Biochemist: The target is a type II toxin-antitoxin system VapC family toxin from a Rhodospirillaceae bacterium.

Target sequence: MTFIIDASVALKWYVEEEDSETARKLLQDTSRLEAPDLIIPEVTNFVWKKWRQHEFTQVQAESTVSSIMRLFETIHSSKTLSGHALNLSLTLDHPAYDCFYLACAEIRGAILVTADMKFHDKVKSSQFGDIVSSLDDLL

Starting binder: MISEELKEIVEYIEEFEKEFFKNETGYHFGYVILGALKRARRRAEEEGDEESVEEIEEYEERMKDLMEEAKKYLESKKEEKK

Predicted starting complex, target first:
């Protein structure tokens, strides 16, 4: 099974917060994980915030950014996704950044796993409801 | 290509030993390392690279032992705080 992972799920792997244990189950099996390359700047900004708040050391921040790349079978270029992401953004009336993740799932024939429940619920109620999942639904 | 990936993951294991397992924030990095090892092993299996599969399996066991050790350490620290 191939899953598209957004930042809301991947970041739970590195910290203890709500549903982190469930998110880590994706790491325990050998499911193929993929993401659009937008996940890279999102993770980078997250670790900078954690460092600024004194929650991460510089080494932890650097290791997080580099190690997350080893979990993904494929990281898809925004260049290849942008046309589909725009179409989804217009159809759903939703900001484009989230729609890059959904576009990736649609093109790959995969399921997007997200912890952003506002986005999840909006997509679930649309014609694209079959390609989105929450962490709770994966169990 | 497996050898370069595995070399990178081994560096993460070494950093975990030095930096991460002594506190709860760093402990969670161990799950990511294990996830990366499992995926590297799957790719080595798909390539028929039995030598790499065996080496990665040894690192998986080492990492599991390190995490168990770190968990016991963190648990004993919580009890001392009482």
């Amino acid at each position: 099974m191939t899953f598209i992972i957004d930042a809301s799920v991947a970041l739970k792997w590195y910290v203890e917060e709500e549903d982190s244990e469930t998110a880590r189950k994706l790491l325990q099996d050998t499911s193929r994980l993929e993401a659009p390359d937008l996940i890279i700047p999102e993770v980078t900004n997250f670790v900078w915030k954690k460092w600024r708040q004194h929650e991460f050391t510089q080494v932890q921040a650097e290791s997080t950014v580099s190690s997350i790349m080893r979990l993904f079978e494929t990281i898809h270029s925004s260049k290849t996704l942008s046309g589909h992401a725009l179409n989804l953004s217009l159809t759903l009336d939703h900001p484009a950044y989230d729609c890059f993740y959904l576009a990736c799932a649609e093109i790959r024939g995969a399921i997007l796993v997200t912890a952003d429940m506002k986005f999840h619920d909006k997509v679930k109620s649309s014609q694209f409801g079959d390609i989105v999942s929450s962490l709770d639904d994966l169990l | 290509m497996i050898s370069e990936e595995l070399k990178e993951i081994v560096e993460y294991i070494e950093e975990f030993e030095k930096e991460f397992f002594k506190n709860e924030t760093g402990y969670h990095f161990g799950y990511v390392i294990l996830g990366a090892l499992k995926r590297a092993r799957r790719r080595a299996e798909e390539e028929g690279d039995e030598e790499s599969v065996e080496e990665i399996e040894e690192y998986e066991e080492r990492m599991k032992d390190l995490m168990e050790e770190a968990k016991k350490y963190l648990e004993s620290k919580k009890e001392e705080k009482k």

Structural biologist: Every structure and binding outcome here is predicted, not measured.

Biochemist: The first candidate puts Gly35Pro, Arg39Gln and Arg42Phe into the binder's second helix. On the target, Gly35 grazes Leu27 and Leu71, Arg39 hydrogen-bonds to the backbone of Leu26, Leu27 and Ser31, and Arg42 pairs with Glu73. What happens?

Structural biologist: Predicted affinity decreases sharply, and no reliable bound arrangement emerges. Proline may distort the helix, and losing both arginines probably removes polar anchors, but these effects can't be separated.

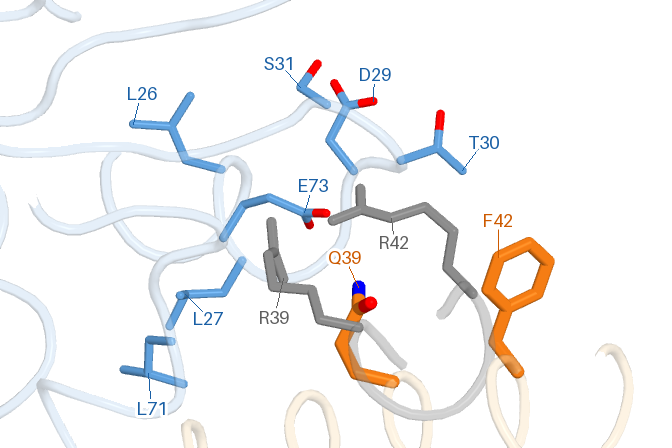
Arg39Gln and Arg42Phe near target Leu26, Leu27, Ser31 and Glu73, with old side chains gray, new ones orange and target residues blue. Throughout, dashed lines are the polar contacts of just the one model drawn; a bond that most other predictions lack is treated as absent in the text.

Biochemist: What about Tyr12Phe, Phe29Tyr and Arg43Lys? Tyr12 hydrogen-bonds to target Ser66, Phe29 lies against Tyr14, Ser63 and Ser67, and Arg43 pairs with Glu73.

Structural biologist: Predicted binding is essentially unchanged. Phe12 keeps its packing without the hydrogen bonds, Tyr29 keeps the same neighbors, and Lys43 makes no lasting contact. Binder Arg39 picks up Glu73, perhaps compensating.

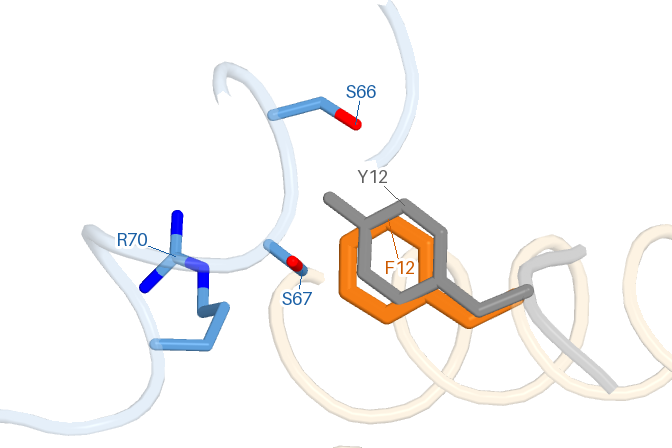
Tyr12Phe beside target Ser66, Ser67 and Arg70.

Biochemist: Now Glu5Lys, Glu8Trp and Val32Arg. Both glutamates meet target Arg70, and Val32 sits on Tyr14 and Leu71.

Structural biologist: Predicted binding is greatly reduced, with no trustworthy placement of the binder. Arginine probably suits that hydrophobic patch poorly, though removing the acids beside Arg70 could also matter.

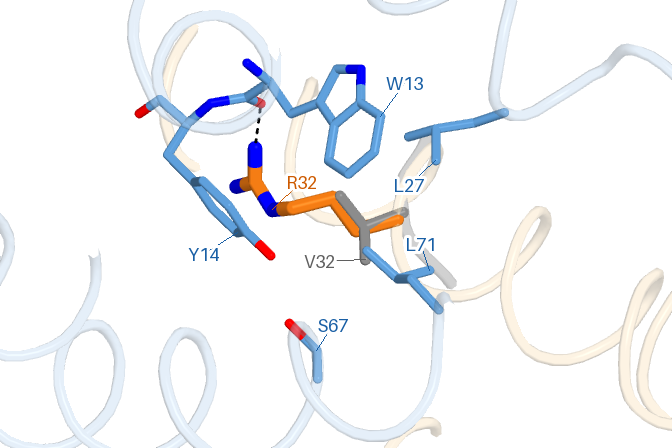
Val32Arg with target Trp13, Tyr14 and Leu71.

Biochemist: And Ala36Tyr, Lys38Asp and Arg42His? Ala36 hardly reaches target Arg70 and Leu71, Lys38 bonds to the Gln28 backbone, and Arg42 to the Thr30 backbone and Glu73.

Structural biologist: Predicted affinity decreases. Tyr36 gains packing against Ser67, Arg70 and Leu71, but Asp38 only brushes the target and His42 merely rests on Thr30. The lost polar links may outweigh the added packing.

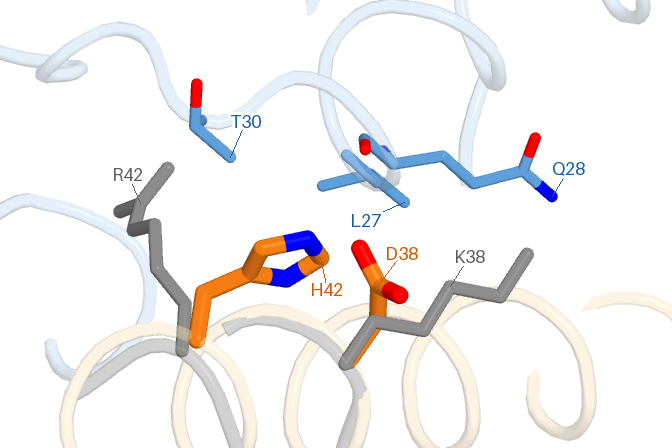
Arg42His and Lys38Asp near target Leu27, Gln28 and Thr30, with the old binder overlaid on the new pose.

Biochemist: Glu5Asp alone shortens a first-helix side chain resting on target Arg70. Does that register?

Structural biologist: Predicted binding stays about level. Asp5 forms a salt bridge with Arg70, so either acid seems to serve.

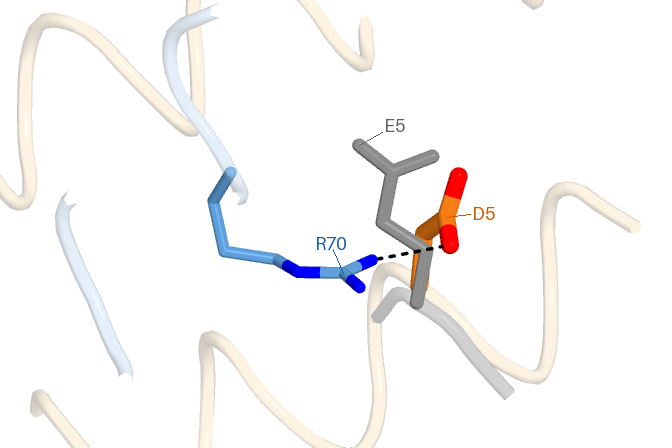
Glu5Asp beside target Arg70.

Biochemist: Take Tyr12Ser, Arg39Asn and Arg42His. The old residues hold target Ser66, the backbone around Leu27, and Glu73, respectively.

Structural biologist: Predicted binding is reduced. Ser12 and Asn39 both hydrogen-bond to Arg70 instead, and His42 touches Thr30. The shorter side chains apparently can't span the original network, though no single substitution can be blamed.

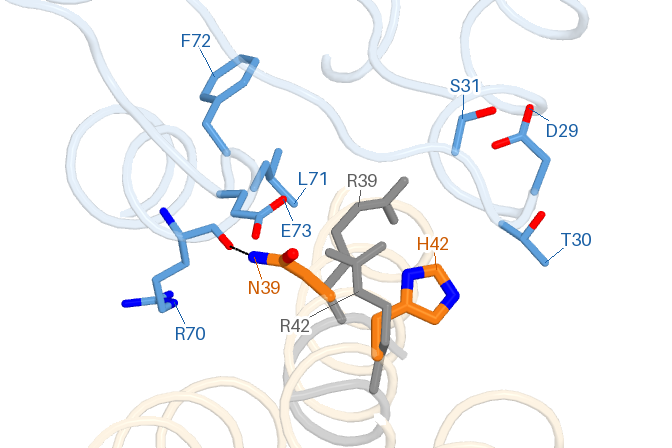
Arg39Asn and Arg42His near target Thr30, Ser31, Arg70 and Glu73.

Biochemist: How does Tyr12Leu fare, replacing the ring that packs against target Ser66 and Ser67 and hydrogen-bonds to Ser66?

Structural biologist: Predicted affinity hardly moves. Leu12 retains only the Ser67 contact, suggesting that the ring and its hydrogen bonds are dispensable.

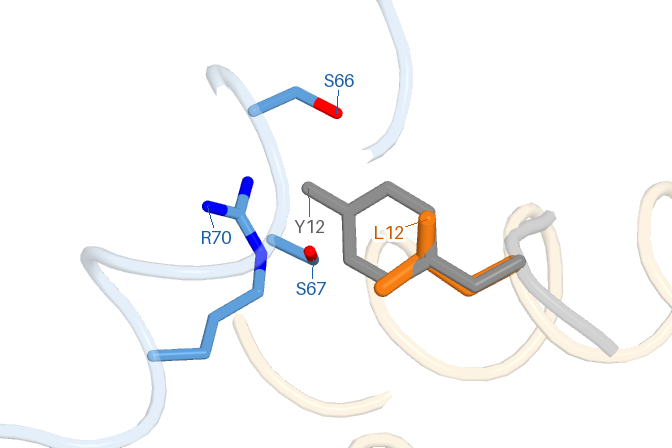
Tyr12Leu with target Ser66, Ser67 and Arg70.

Biochemist: Next is Gly26Phe, in the second helix, where glycine scarcely meets target Gln60.

Structural biologist: Predicted affinity increases, and this becomes the baseline. Phe26 packs against Gln60 and Ser63, taking over from binder Phe20, while binder Asn23 and Thr25 gain hydrogen bonds to Gln60. The ring probably fills spare space, and replacing glycine may steady the helix.

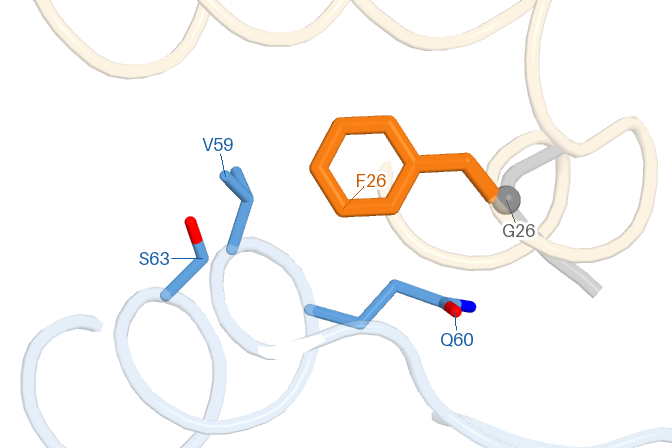
Gly26Phe against target Val59, Gln60 and Ser63.

Biochemist: From there, Glu15Asp, Arg39Lys and Glu46Lys? Glu15 contacts target Val59 and Ser63, Arg39 bonds to the backbone of Leu26, Leu27, Ser31 and Leu71, and Glu46 pairs with Arg32.

Structural biologist: Predicted binding is reduced. Asp15 keeps its contacts, but Lys39 trades the backbone bonds for a salt bridge to Glu73, and Lys46 loses Arg32. Lysine likely can't match arginine's spread of hydrogen-bond donors, and the charge reversal may add a penalty.

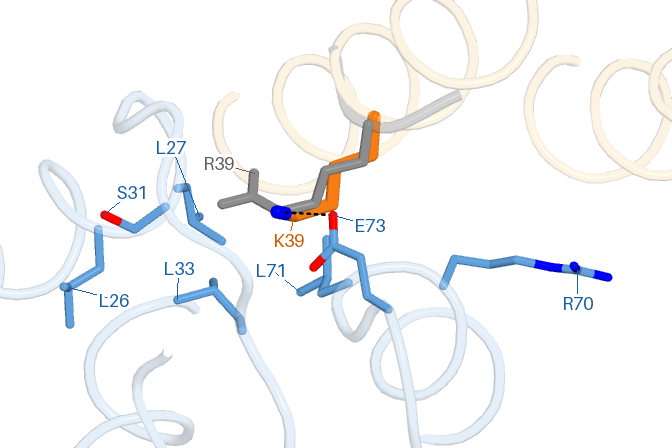
Arg39Lys among target Leu26, Leu27, Ser31, Leu71 and Glu73.

Biochemist: Consider Tyr12Leu, His28Tyr and Val32Pro together. Tyr12 bonds to target Ser66 and Ser67, His28 lies along Tyr14, Val15 and Glu16, and Val32 touches Trp13, Tyr14 and Leu71.

Structural biologist: Predicted binding is improved, so all three enter the baseline. Leu12 touches Ser67, Tyr28 covers Val15 and Glu16, and Pro32 sits against Trp13 and Tyr14. Binder Phe29 also gains Phe56, Gln60 and Thr64, suggesting the helix seats differently. Tyr12Leu was neutral earlier, which hints at the other two without distinguishing them.

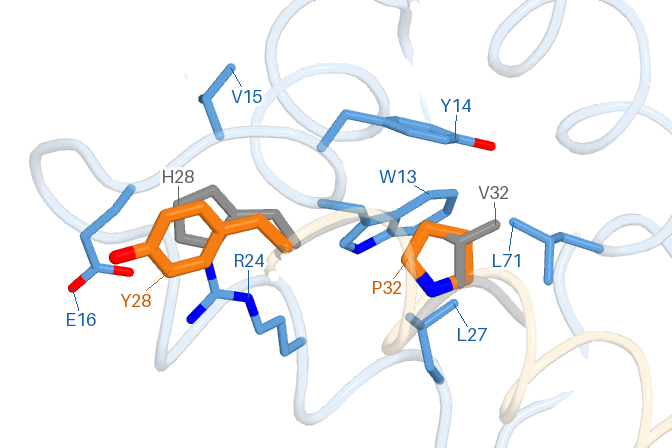
His28Tyr and Val32Pro near target Trp13, Tyr14, Val15 and Glu16.

Biochemist: What does Arg42Gln do? Arg42 now bonds to the target's Asp29 backbone and pairs with Glu73, but also sits near positively charged Arg32.

Structural biologist: Predicted binding is about the same. Gln42 only skims Glu73, while binder Arg39 takes up that salt bridge. This, and possibly relief of charge repulsion, could offset the loss.

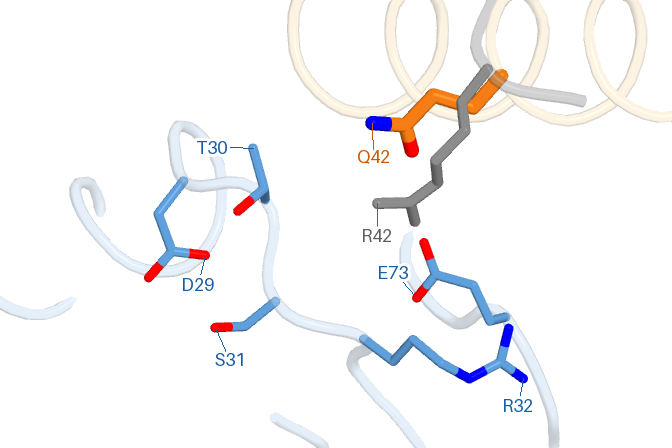
Arg42Gln near target Asp29, Arg32 and Glu73.

Biochemist: And Pro32Asp, where proline rests on the target's Trp13 and Tyr14 rings?

Structural biologist: Predicted affinity decreases steeply. Asp32 hydrogen-bonds to Tyr14 and Ser67, but binder Phe29 loses Tyr14. Those bonds probably can't repay the cost of stripping water from a charge in a hydrophobic patch.

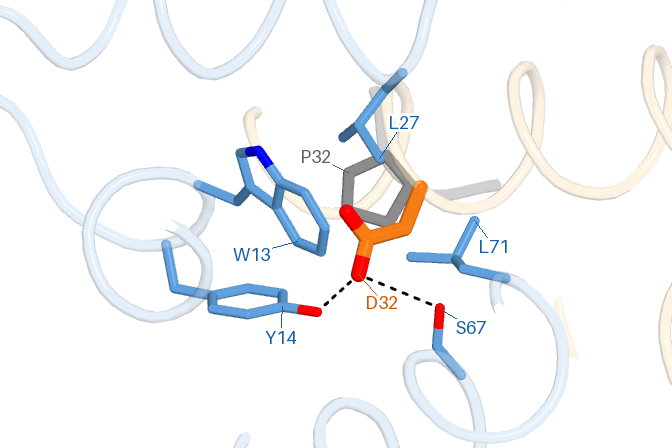
Pro32Asp among target Trp13, Tyr14, Ser67 and Leu71.

Biochemist: Glu15Leu changes a first-helix residue that packs against target Val59 and hydrogen-bonds to Ser63. Any effect?

Structural biologist: Predicted binding is effectively unchanged. Leu15 keeps Val59 and gives up the hydrogen bond, which apparently contributes little.

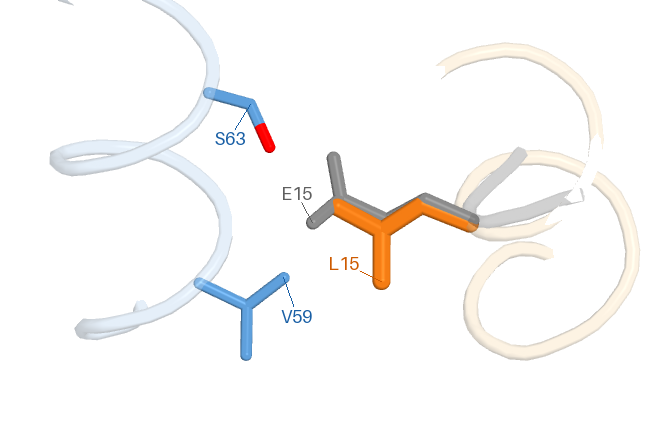
Glu15Leu beside target Val59 and Ser63.

Biochemist: What about Ala36Ile, where alanine only just reaches target Arg70 and Leu71?

Structural biologist: Predicted affinity increases, giving a new baseline. Ile36 packs against Ser67, Arg70 and Leu71 while other contacts hold, so it likely fills a gap. Tyrosine reached the same residues earlier, but its accompanying substitutions obscure whether it helped.

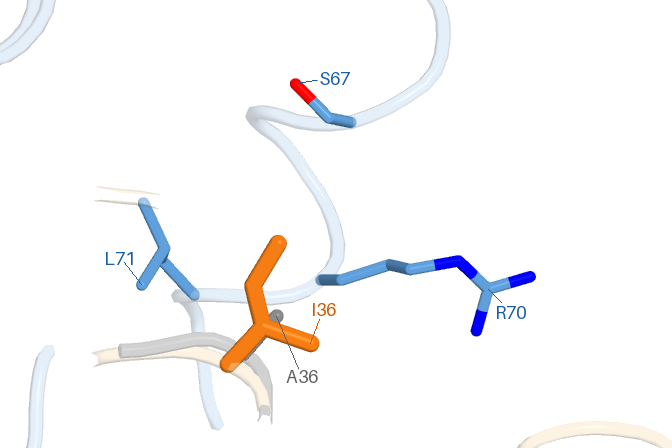
Ala36Ile against target Ser67, Arg70 and Leu71.

Biochemist: Tyr31Phe removes the hydroxyl from a ring lying on target Arg24. Does it matter?

Structural biologist: Predicted affinity holds steady. Phe31 lies on Arg24 too, so the ring seems sufficient.

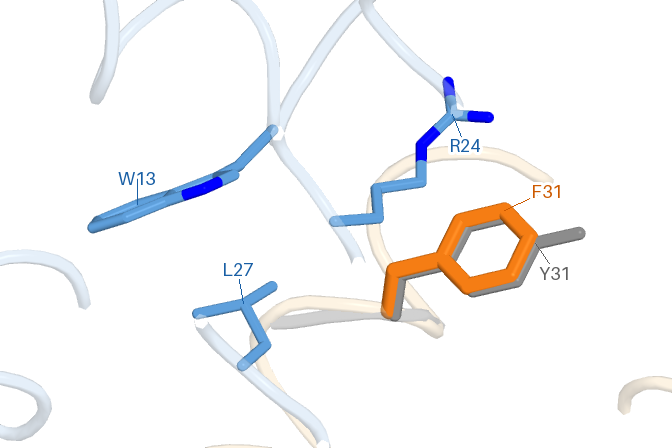
Tyr31Phe near target Trp13, Arg24 and Leu27.

Biochemist: Now Glu5Arg, Asn23Arg and Arg39Asn. Glu5 pairs with target Arg70, Asn23 in the binder's loop bonds to Gln60, and Arg39 bonds to the backbone of Leu26, Leu27, Gln28, Ser31 and Leu71.

Structural biologist: Predicted binding is reduced. Arg5 loses the salt bridge, Arg23 shifts to Glu55 and Thr57, and Asn39 bonds only to the Arg70 and Leu71 backbone. The thinner network at 39 and like charge near Arg70 are both plausible causes.

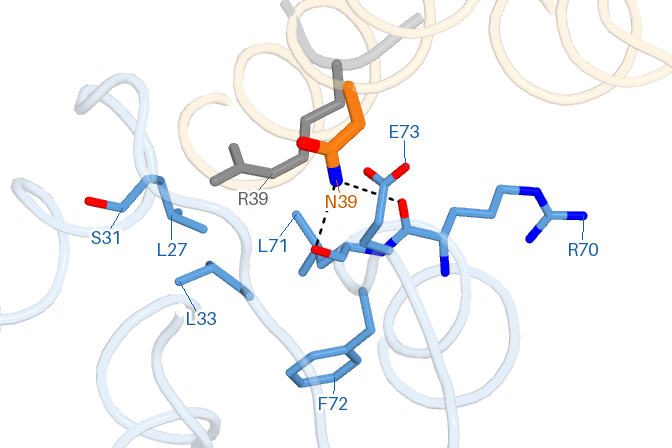
Arg39Asn near target Leu27, Ser31, Arg70 and Leu71.

Biochemist: How about Phe29Tyr, Pro32Val and Arg39Trp? Phe29 touches target Tyr14, Phe56, Gln60, Ser63 and Thr64, Pro32 meets Trp13 and Tyr14, and Arg39 holds that same backbone network.

Structural biologist: Predicted affinity decreases substantially. Tyr29 and Val32 pack much as those positions originally did, while Trp39 makes only glancing contacts. Tyr29 and Val32 were tolerated before, so I suspect tryptophan, although undoing the helix's newer seating could contribute.

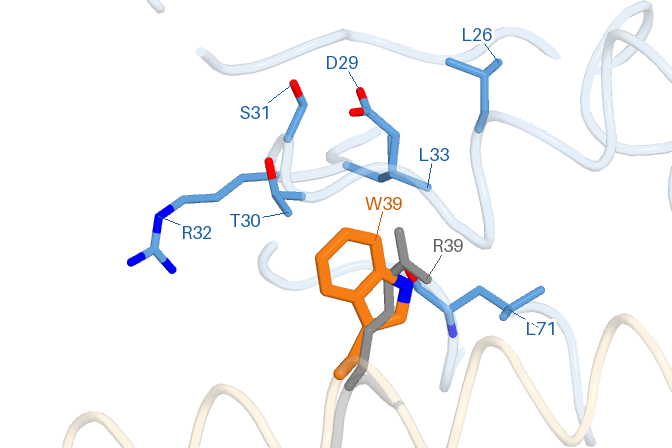
Arg39Trp near target Leu26, Ser31, Arg32 and Leu71.

Biochemist: And Phe29Leu alone, replacing that ring nestled among target Tyr14, Phe56, Gln60, Ser63 and Thr64?

Structural biologist: Predicted binding is roughly unchanged. Leu29 keeps just Tyr14 and Ser63, while binder Tyr28 gains Tyr14 and Leu12 gains Ser63. Neighbors may be compensating for the smaller side chain.

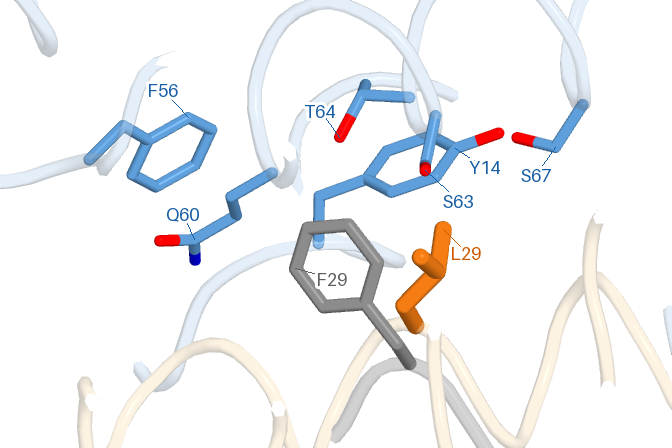
Phe29Leu among target Tyr14, Phe56, Gln60 and Ser63.

Biochemist: Which design comes out best overall?

Structural biologist: The baseline carrying Tyr12Leu, Gly26Phe, His28Tyr, Val32Pro and Ala36Ile. Its predicted binding is greatly improved over the start, and its interface is modelled with confidence.

Final binder: MISEELKEIVELIEEFEKEFFKNETFYYFGYPILGILKRARRRAEEEGDEESVEEIEEYEERMKDLMEEAKKYLESKKEEKK

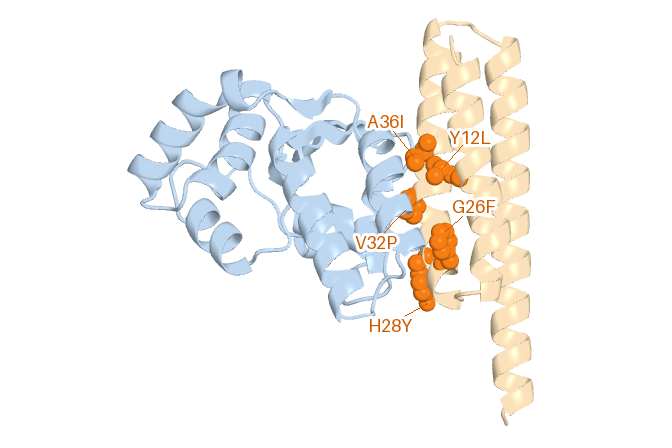
The final complex, with the target pale blue, the binder pale orange and side chains that differ from the start as orange spheres.

Biochemist: So what does this target want from a binder?

Structural biologist: The predictions favor a largely hydrophobic face on the binder's second helix: phenylalanine at 26 against target Val59 and Gln60, isoleucine at 36 against Ser67, Arg70 and Leu71, and a compact nonpolar residue at 32 against Trp13 and Tyr14. Pro32 and Tyr28 are supported only as part of a combination. Position 29 accepts phenylalanine or leucine, and 31 either phenylalanine or tyrosine.

They also favor Arg39 reaching the target's backbone around Leu26 to Ser31. Every candidate replacing it fares worse, though it never changes alone. Acids facing target Arg70 and Arg32, at binder positions 5, 8 and 46, look worth keeping on similarly indirect evidence, while 12, 15 and 42 tolerate some change. Avoid charge at 32, and be wary of proline at 35 or positive residues opposite the target's arginines.